# Mutating an antibody Fv against a DUF6624 protein from Streptomycetaceae

Target, a DUF6624 domain-containing protein: MADHVDEGLRTELLARMDRDQQAREALGPAATDEEWARVNAVDADNTPWIMTVIAARGWPGRSLVGDDGATAAWLLVQHAPLEAQLTALPLLASAVAVGDAAFRDFAWLLDRIRMRQQLPQVFGSQFTRDRPSDPWQVYPMEKPEAAVDALRAAIGVDRVDTTRGILNPGT

Starting Fv: VH: EVQLVESGGGLVQPGGSLRLSCAASGFAVYIYWIHWVRQAPGKGLEWVASIKPSEGAIYYADSVKGRFTISADTSKNTAYLQMNSLRAEDTAVYYCARSVYVLGQDFILYWGQGTLVTVSS VL: DIQMTQSPSSLSASVGDRVTITCRASQSIYGYLAWYQQKPGKAPKLLIYSATKLMSGVPSRFSGSRSGTDFTLTISSLQPEDFATYYCQQYFSKVSTFGQGTKVEIK

Backbone model:
Amino acid sequence: MADHVDEGLRTELLARMDRDQQAREALGPAATDEEWARVNAVDADNTPWIMTVIAARGWPGRSLVGDDGATAAWLLVQHAPLEAQLTALPLLASAVAVGDAAFRDFAWLLDRIRMRQQLPQVFGSQFTRDRPSDPWQVYPMEKPEAAVDALRAAIGVDRVDTTRGILNPGT
Amino acid sequence: EVQLVESGGGLVQPGGSLRLSCAASGFAVYIYWIHWVRQAPGKGLEWVASIKPSEGAIYYADSVKGRFTISADTSKNTAYLQMNSLRAEDTAVYYCARSVYVLGQDFILYWGQGTLVTVSS
Amino acid sequence: DIQMTQSPSSLSASVGDRVTITCRASQSIYGYLAWYQQKPGKAPKLLIYSATKLMSGVPSRFSGSRSGTDFTLTISSLQPEDFATYYCQQYFSKVSTFGQGTKVEIK
């Protein structure tokens, strides 16, 4: 198993995830340009940092930063620009292959990349909306929803309808 | 529809054993976090144990470690809590629960109805 | 283990009152905090996940907030169906812990 968790790196990953999440928590239903500017500033600070870590250490997996640090690393990349995501995807895939990262993290990143390339997604993980006040809608999927639900069940993720309900409270 | 149905509760003497079952339907037990959470009469909720069978991951509360064993049988789509060396303080309603995965987090959404375990002389 | 200190242990309130319940974590749990409502003889019901996110079907009078390791559940205008016991839960650690609970009673 892991020789030594890098506690400094783990702590920094968690702190950066927290800043990411707090900025997004502050977005209202009709989020202002100022609120989005704060989210964008946080992402712009996090992206070069996480990509420097990946270049130096490879994908920061469970063995290096613990389960929680690995989730944080994924989240920072999930919110990074497409070029960074494309660079990170094969490294994340390799970490998954040896049990050092979660398959769900790979599935989410793959779907995010496909959405940004204007390709249908595989796992139904990505939801979009035209306006901040609109309900979240599942981004178009490669397969019918029933087939996607079978893939999601195989990786321990609920049906698309369940996720839609959780993301759209009051419906 | 996701359902969790607990069974196996009852009256047992101190030092005795019981096995609780959590029969699941609407999902495969193998690939989700399944939890046991208990509530002593008139008291609050206490997490007891968790399992994610596909990852071989198991965790226990310190109060039950060494005495309780959580497990799952995928062929029966059922999780179990084997309780040994039972004490009076283990008297509680035992809930089975399942997490959902949303926004990078696993948190409990689905609960069973609970089964009562009474440990008394 | 991460200790969750919930307060108050009980409170009395009238319909229409603003009710505030707090949980404090013994260490950082970031946003990995859930709030549950439980009525007598029933299983808990999830109200809020990720500290601030309202579950589907939960009335908008419920809200969650956090500041550091301090977490708050607020009911903006208490309704008759809200008299219940409320629990917070940290799920940052796989060794999860609940707060002691807050019983909200009719004044």
């Amino acid at each position: 198993m892991a020789d030594h968790v890098d506690e400094g790196l783990r702590t920094e990953l968690l702190a950066r995830m927290d800043r990411d999440q707090q900025a997004r928590e502050a977005l209202g239903p009709a989020a202002t340009d100022e609120e989005w500017a704060r989210v964008n500033a946080v992402d712009a600070d996090n992206t070069p940092w996480i990509m420097t870590v990946i270049a130096a250490r490879g994908w920061p997996g469970r063995s290096l930063v613990g389960d929680d640090g690995a989730t944080a690393a994924w989240l920072l990349v999930q919110h990074a620009p497409l070029e960074a995501q494309l660079t990170a995807l094969p490294l994340l895939a390799s970490a998954v292959a040896v049990g050092d990262a979660a398959f769900r993290d790979f599935a989410w990143l793959l779907d995010r990349i496909r959405m940004r390339q204007q390709l249908p997604q595989v796992f139904g993980s990505q939801f979009t909306r035209d306006r901040p006040s609109d309900p979240w809608q599942v981004y178009p999927m490669e397969k019918p929803e029933a087939a996607v639900d079978a893939l999601r069940a195989a990786i321990g993720v609920d049906r698309v309808d369940t996720t839609r309900g959780i993301l759209n409270p009051g419906t | 529809e996701v359902q969790l149905v607990e069974s196996g509760g009852g009256l047992v003497q101190p030092g005795g054993s019981l096995r609780l079952s959590c029969a699941a339907s609407g999902f495969a037990v193998y690939i989700y976090w399944i939890h046991w959470v208990r509530q002593a009469p008139g008291k609050g909720l206490e997490w007891v144990a968790s399992i994610k069978p596909s990852e071989g991951a198991i965790y226990y509360a310190d109060s039950v470690k060494g005495r309780f064993t959580i497990s799952a049988d995928t062929s029966k789509n059922t999780a179990y809590l084997q309780m040994n060396s039972l004490r009076a303080e283990d008297t509680a309603v035992y809930y089975c629960a399942r997490s959902v995965y949303v926004l990078g987090q696993d948190f409990i959404l689905y609960w069973g109805q609970g089964t009562l375990v009474t440990v008394s002389s | 283990d991460i200790q969750m200190t919930q307060s108050p242990s009980s409170l009395s309130a009238s319909v229409g009152d603003r009710v505030t319940i707090t949980c404090r974590a013994s260490q950082s749990i970031y946003g990995y905090l859930a709030w549950y409502q439980q009525k007598p003889g029933k299983a808990p019901k999830l109200l809020i996940y990720s500290a601030t996110k309202l579950m589907s079907g939960v009335p908008s009078r419920f809200s969650g907030s956090r500041s550091g390791t301090d977490f708050t559940l607020t009911i903006s205008s208490l309704q008759p169906e809200d008299f219940a016991t409320y629990y917070c839960q940290q799920y940052f650690s796989k060794v999860s812990t609940f707060g002691q609970g807050t019983k909200v009673e009719i004044k």

The site was mostly helical, spanning the target's L14 to E25, a patch around R104 and W108, and the helices and loops from A153 to P169.

All structures and binding effects here were computed, not measured. Numbering is sequential along each chain, and residues without a VH or VL label belong to the target. Each mutant was compared with the template, the best design up to that point.

## 1. VH D106->Y and VL S56->Q

This mutant was predicted to bind more weakly. In CDR-H3, VH D106 had formed a salt bridge with R104. Tyrosine hydrogen-bonded to that arginine and packed against it, but could not balance its charge. In CDR-L2, VL Q56 touched G165 just as serine had.

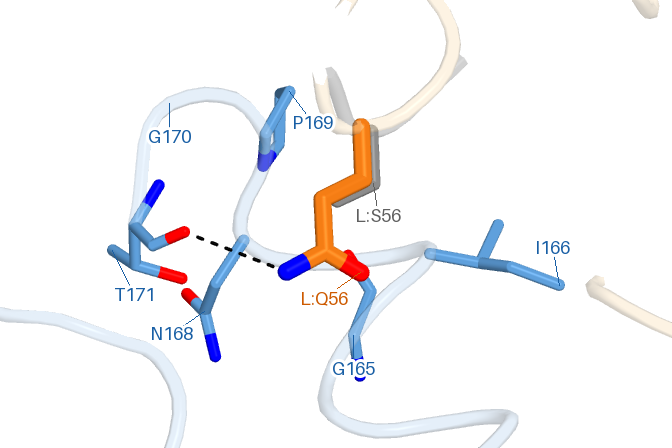
VL S56->Q near G165 and I166, with the old side chain gray, the new one orange and target residues blue. Here and below, any dashes link polar atoms that lie close in one sampled model; a bond that most other predictions lack is treated as absent in the text.

## 2. VH G26->I and VL G31->K

The predicted effect was strongly negative, and no reliable binding pose emerged. VH G26 in CDR-H1 had made no lasting contact, while VL G31 in CDR-L1 had only grazed D18. Either loop may have needed glycine's small size or backbone freedom.

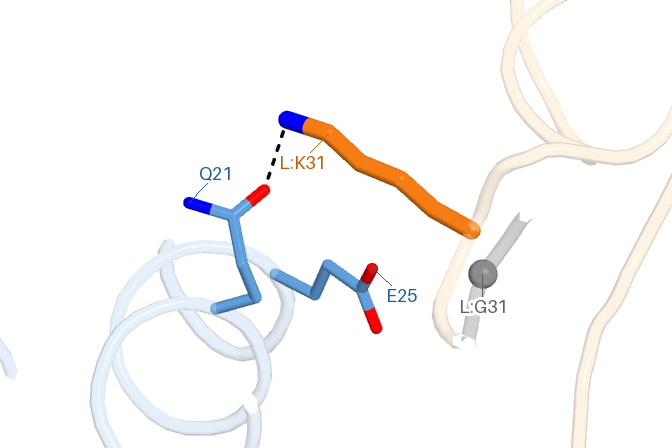
VL G31->K beside the target's Q21 and E25.

## 3. VH Y30->S and VH Y32->H

These CDR-H1 mutations were expected to enhance affinity, and both entered the template. Neither residue at VH 30 held a contact, and histidine lay against G156 as tyrosine had, so the contacts left the gain unexplained.

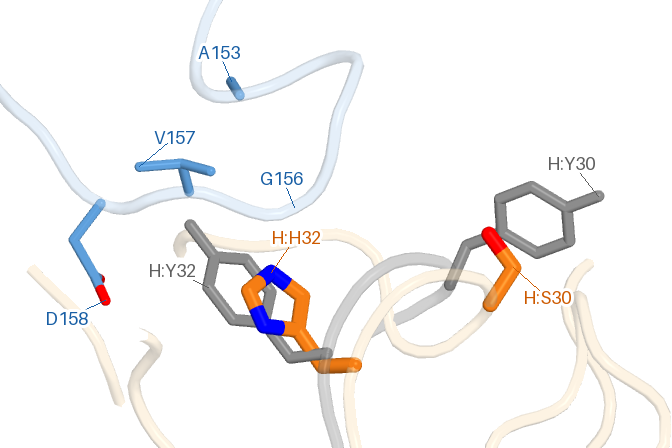
VH Y30->S and Y32->H near the target's A153 and G156 to D158.

## 4. VH D106->Y and VL S56->I

The pair was predicted to weaken binding. VL I56 kept the G165 contact, but the R104 salt bridge went, and this time VH Y106 found no stable partner. VH Y101 switched its hydrogen bond from D105 to R104, and contacts from VL Y30 to M17 and VL R66 to E25 disappeared.

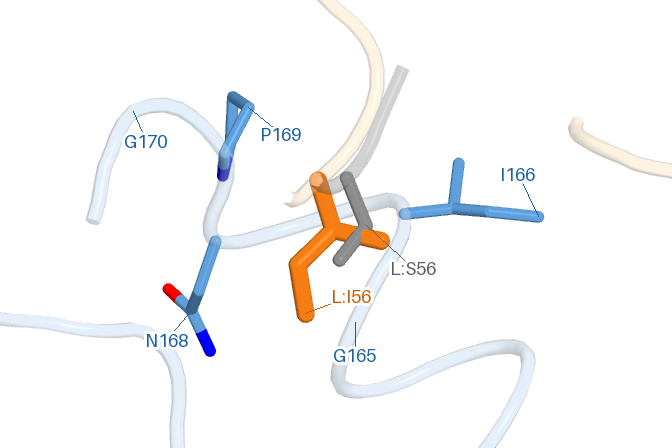
VL S56->I near the target's G165, I166 and P169.

## 5. VL Y49->T and VL L54->K

Together these were expected to reduce affinity. The framework residue VL Y49 had rested against I166, and threonine, probably too short, lost that hydrophobic contact. In CDR-L2, lysine still packed against P169 as leucine had. Neither mutation was tested alone.

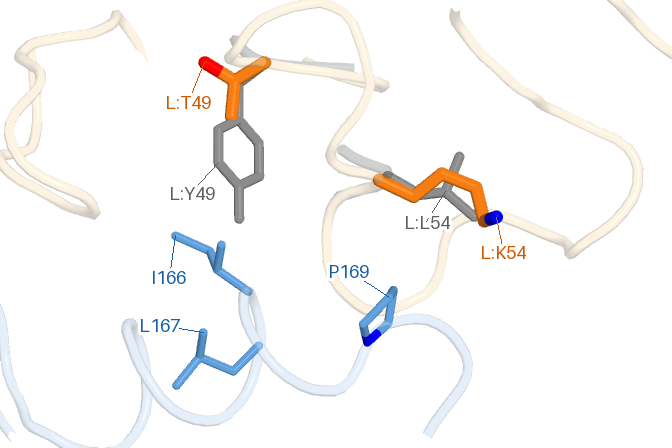
VL Y49->T and L54->K around the target's I166, L167 and P169.

## 6. VH L109->I

This CDR-H3 swap left predicted binding essentially unchanged and was not kept. Both isomers only brushed I166, so the branching of the side chain apparently mattered little.

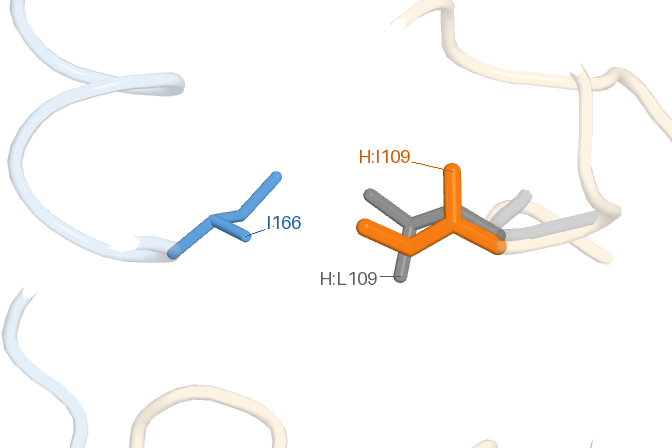
VH L109->I next to the target's I166.

## 7. VL Y30->W and VL Y49->D

This mutant was predicted to bind far more weakly and could not be placed with confidence. VL Y30 in CDR-L1 had lain across L14, M17 and D18, where tryptophan may have been too bulky. Aspartate at VL 49 would also have suited the nonpolar I166 poorly. Either could have been responsible.

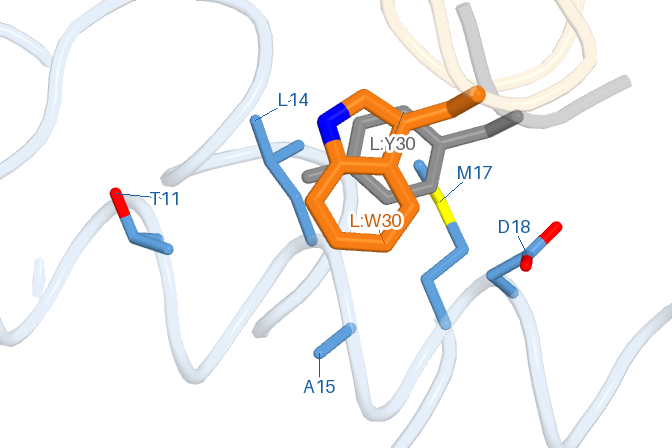
VL Y30->W by the target helix carrying L14, M17 and D18.

## 8. VH I31->N

The predicted effect of this CDR-H1 mutation was positive, and the mutant became the template. Isoleucine had packed against A154 and G156, whereas asparagine hydrogen-bonded to the backbone of A153. Helix ends often expose backbone carbonyls, which could explain why an amide suited this spot, even though VH Y101 lost its hydrogen bond to D105.

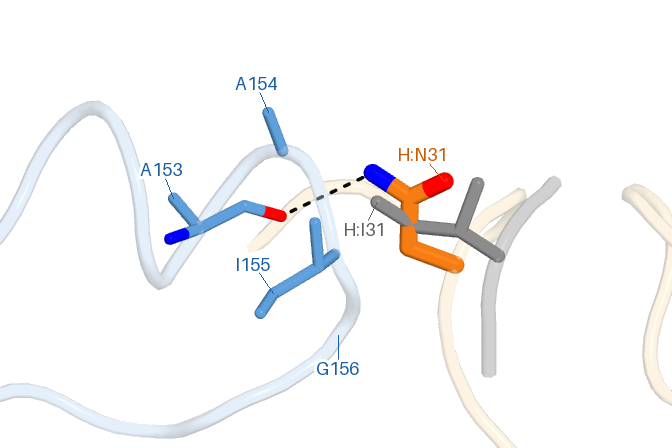
VH I31->N beside the target's A153 to G156.

## 9. VH Y101->R

Arginine at this CDR-H3 position was predicted to weaken binding sharply. It retained tyrosine's packing against R104 and W108 and added a salt bridge with D105, but it also put a positive charge beside R104. Repulsion, or the loss of the aromatic ring, likely outweighed both that bridge and new hydrogen bonds from VL Y30 and VL Y49 to the target's backbone.

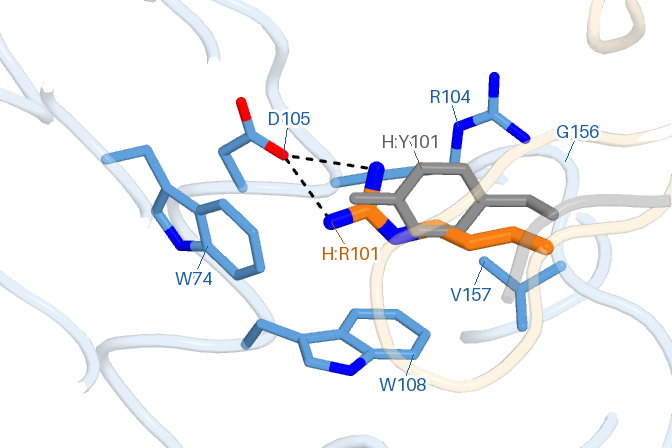
VH Y101->R among the target's W74, R104, D105 and W108.

## 10. VH H32->V

The predicted effect was about neutral, so histidine stayed. Valine also packed against G156, suggesting that this contact needed no ring. Elsewhere, VL K94 gained a salt bridge with D67, while VH N31 lost its bond to A153 and VL R66 its packing against Q22.

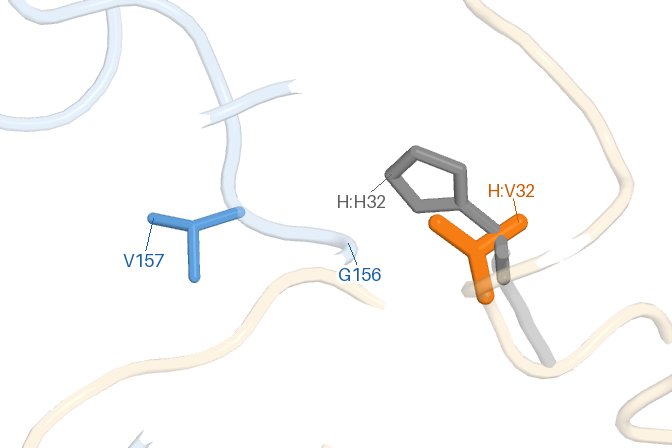
VH H32->V near the target's G156 and V157.

## 11. VH D106->Y

On its own, this mutation was expected to reduce affinity. Tyrosine packed against R104 and hydrogen-bonded to it, as in mutant 1, and VH Y101 also gained a bond to that arginine. These neutral contacts apparently could not replace the salt bridge, though VL R66 losing Q22 and E25 may have contributed.

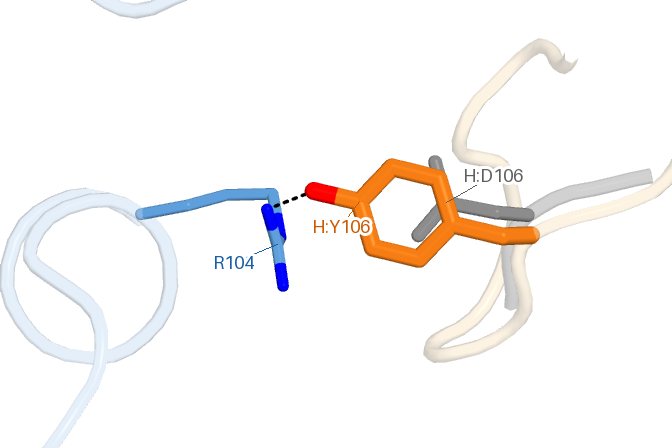
VH D106->Y facing the target's R104.

## 12. VH R98->G and VH V100->D

These CDR-H3 mutations had a strongly negative predicted effect, leaving no trustworthy pose. VH R98 had formed a salt bridge with D158, and VH V100 had packed against D158 and I166. Removing the positive charge while adding a negative one probably made this acidic spot repulsive.

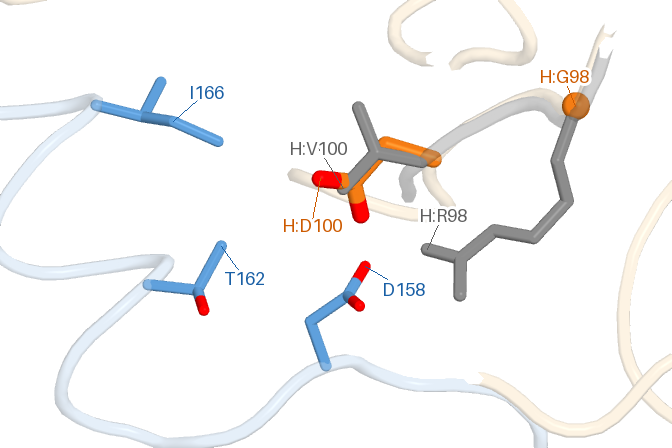
VH R98->G and V100->D laid onto the template's pose, near the target's D158, T162 and I166.

## 13. VH Y101->K and VL S50->V

This mutant was predicted to bind much more weakly, and its pose shifted. Lysine left tyrosine's site on R104 and W108 and only grazed D67, while valine in CDR-L2 lost serine's faint contact with E25. VH H32 and VH V100 came away from G156 and D158, and VH E55 moved near the like-charged D67. As in mutant 9, a cation seemed a poor substitute for VH Y101, although the VL mutation may have shared the blame.

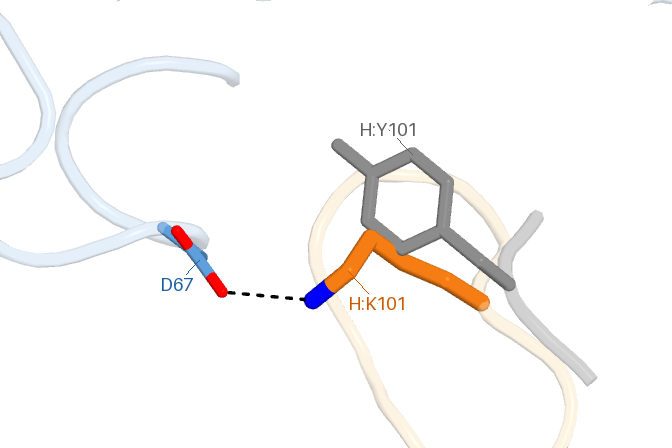
VH Y101->K near the target's D67, with the old binder laid onto the new pose.

## 14. VH R98->V and VL Y49->I

The combination was expected to reduce affinity greatly. Valine gave up the D158 salt bridge, and isoleucine barely reached I166, where tyrosine had packed. New contacts from VH F107 to I166 and VH N31 to G156 apparently did not compensate.

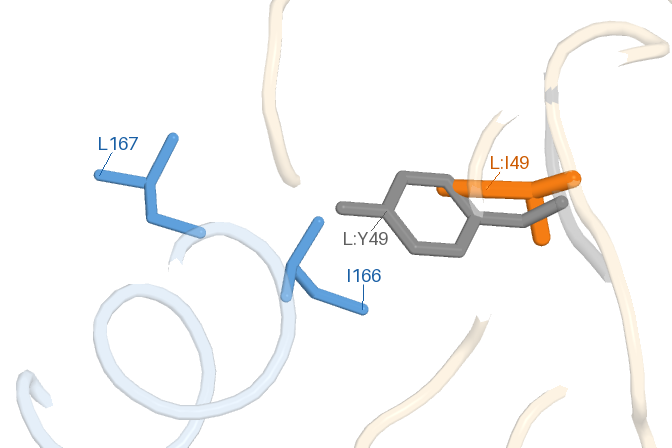
VL Y49->I near the target's I166 and L167.

## 15. VH G26->N and VH R98->Y

These mutations were predicted to weaken binding severely. VH 26 remained out of contact, and VH Y98 lost the salt bridge, although VH H32 picked up a hydrogen bond to D158. The missing charge was the likelier cause, given mutants 12 and 14, but losing the glycine could also have hurt.

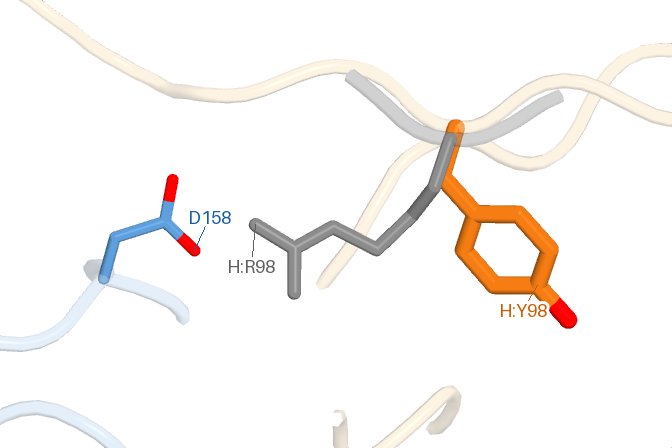
VH R98->Y beside the target's D158.

## 16. VH H32->Y and VL I29->V

This mutant was predicted to bind more tightly, and both mutations were kept. The restored tyrosine packed against G156 and added a hydrogen bond to the backbone of V157, which it had lacked in the starting Fv. That bond plausibly helped, but an indirect effect of VL 29 in CDR-L1, which made no steady contact before or after, could not be excluded.

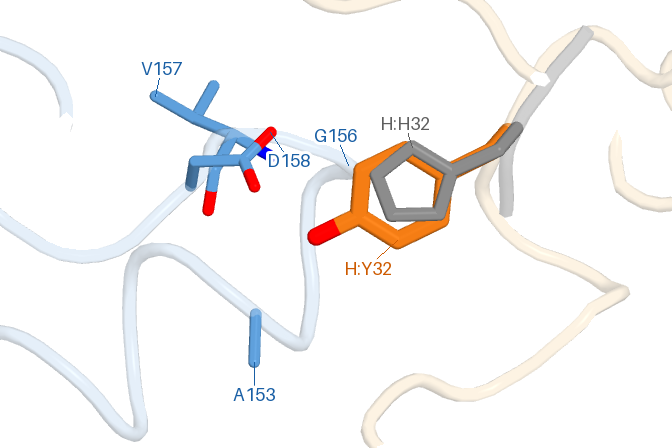
VH H32->Y near the target's A153 and G156 to D158.

## What this target wants from a binder

Mutant 16 was the best overall, with a confidently modelled interface and far stronger predicted binding than the start. Its net changes were VH Y30->S, VH I31->N and VL I29->V.

Final Fv: VH: EVQLVESGGGLVQPGGSLRLSCAASGFAVSNYWIHWVRQAPGKGLEWVASIKPSEGAIYYADSVKGRFTISADTSKNTAYLQMNSLRAEDTAVYYCARSVYVLGQDFILYWGQGTLVTVSS VL: DIQMTQSPSSLSASVGDRVTITCRASQSVYGYLAWYQQKPGKAPKLLIYSATKLMSGVPSRFSGSRSGTDFTLTISSLQPEDFATYYCQQYFSKVSTFGQGTKVEIK

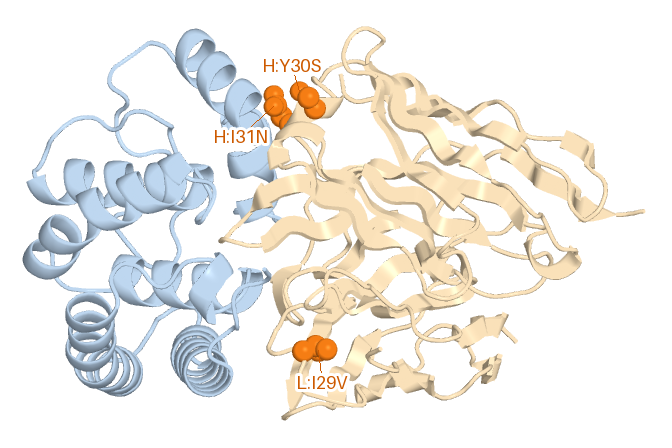
The final complex, with the target pale blue, the binder pale orange and side chains that differ from the start as orange spheres.

The predictions favored complementary charges in CDR-H3: arginine at VH 98 for D158, and aspartate at VH 106 for R104, though VH 98 was only changed alongside other mutations. They also favored tyrosine at VH 101 against R104 and W108, and CDR-H1 side chains able to hydrogen-bond to the target's backbone, namely VH N31 to A153 and, less certainly, VH Y32 to V157.

On the light chain, the paired mutations suggested keeping VL Y49 against I166 and VL Y30 across L14, M17 and D18. VH V102 and VL M55 on I166, and VL R66 bridging D18 and E25, also contributed contacts but were never varied.

The predictions argued against a positive charge at VH 101 and against trading either CDR-H3 salt bridge for a neutral side chain. More tentatively, they disfavored an acid at VH 100, a smaller residue at VL 49, and replacing the glycines at VH 26 and VL 31.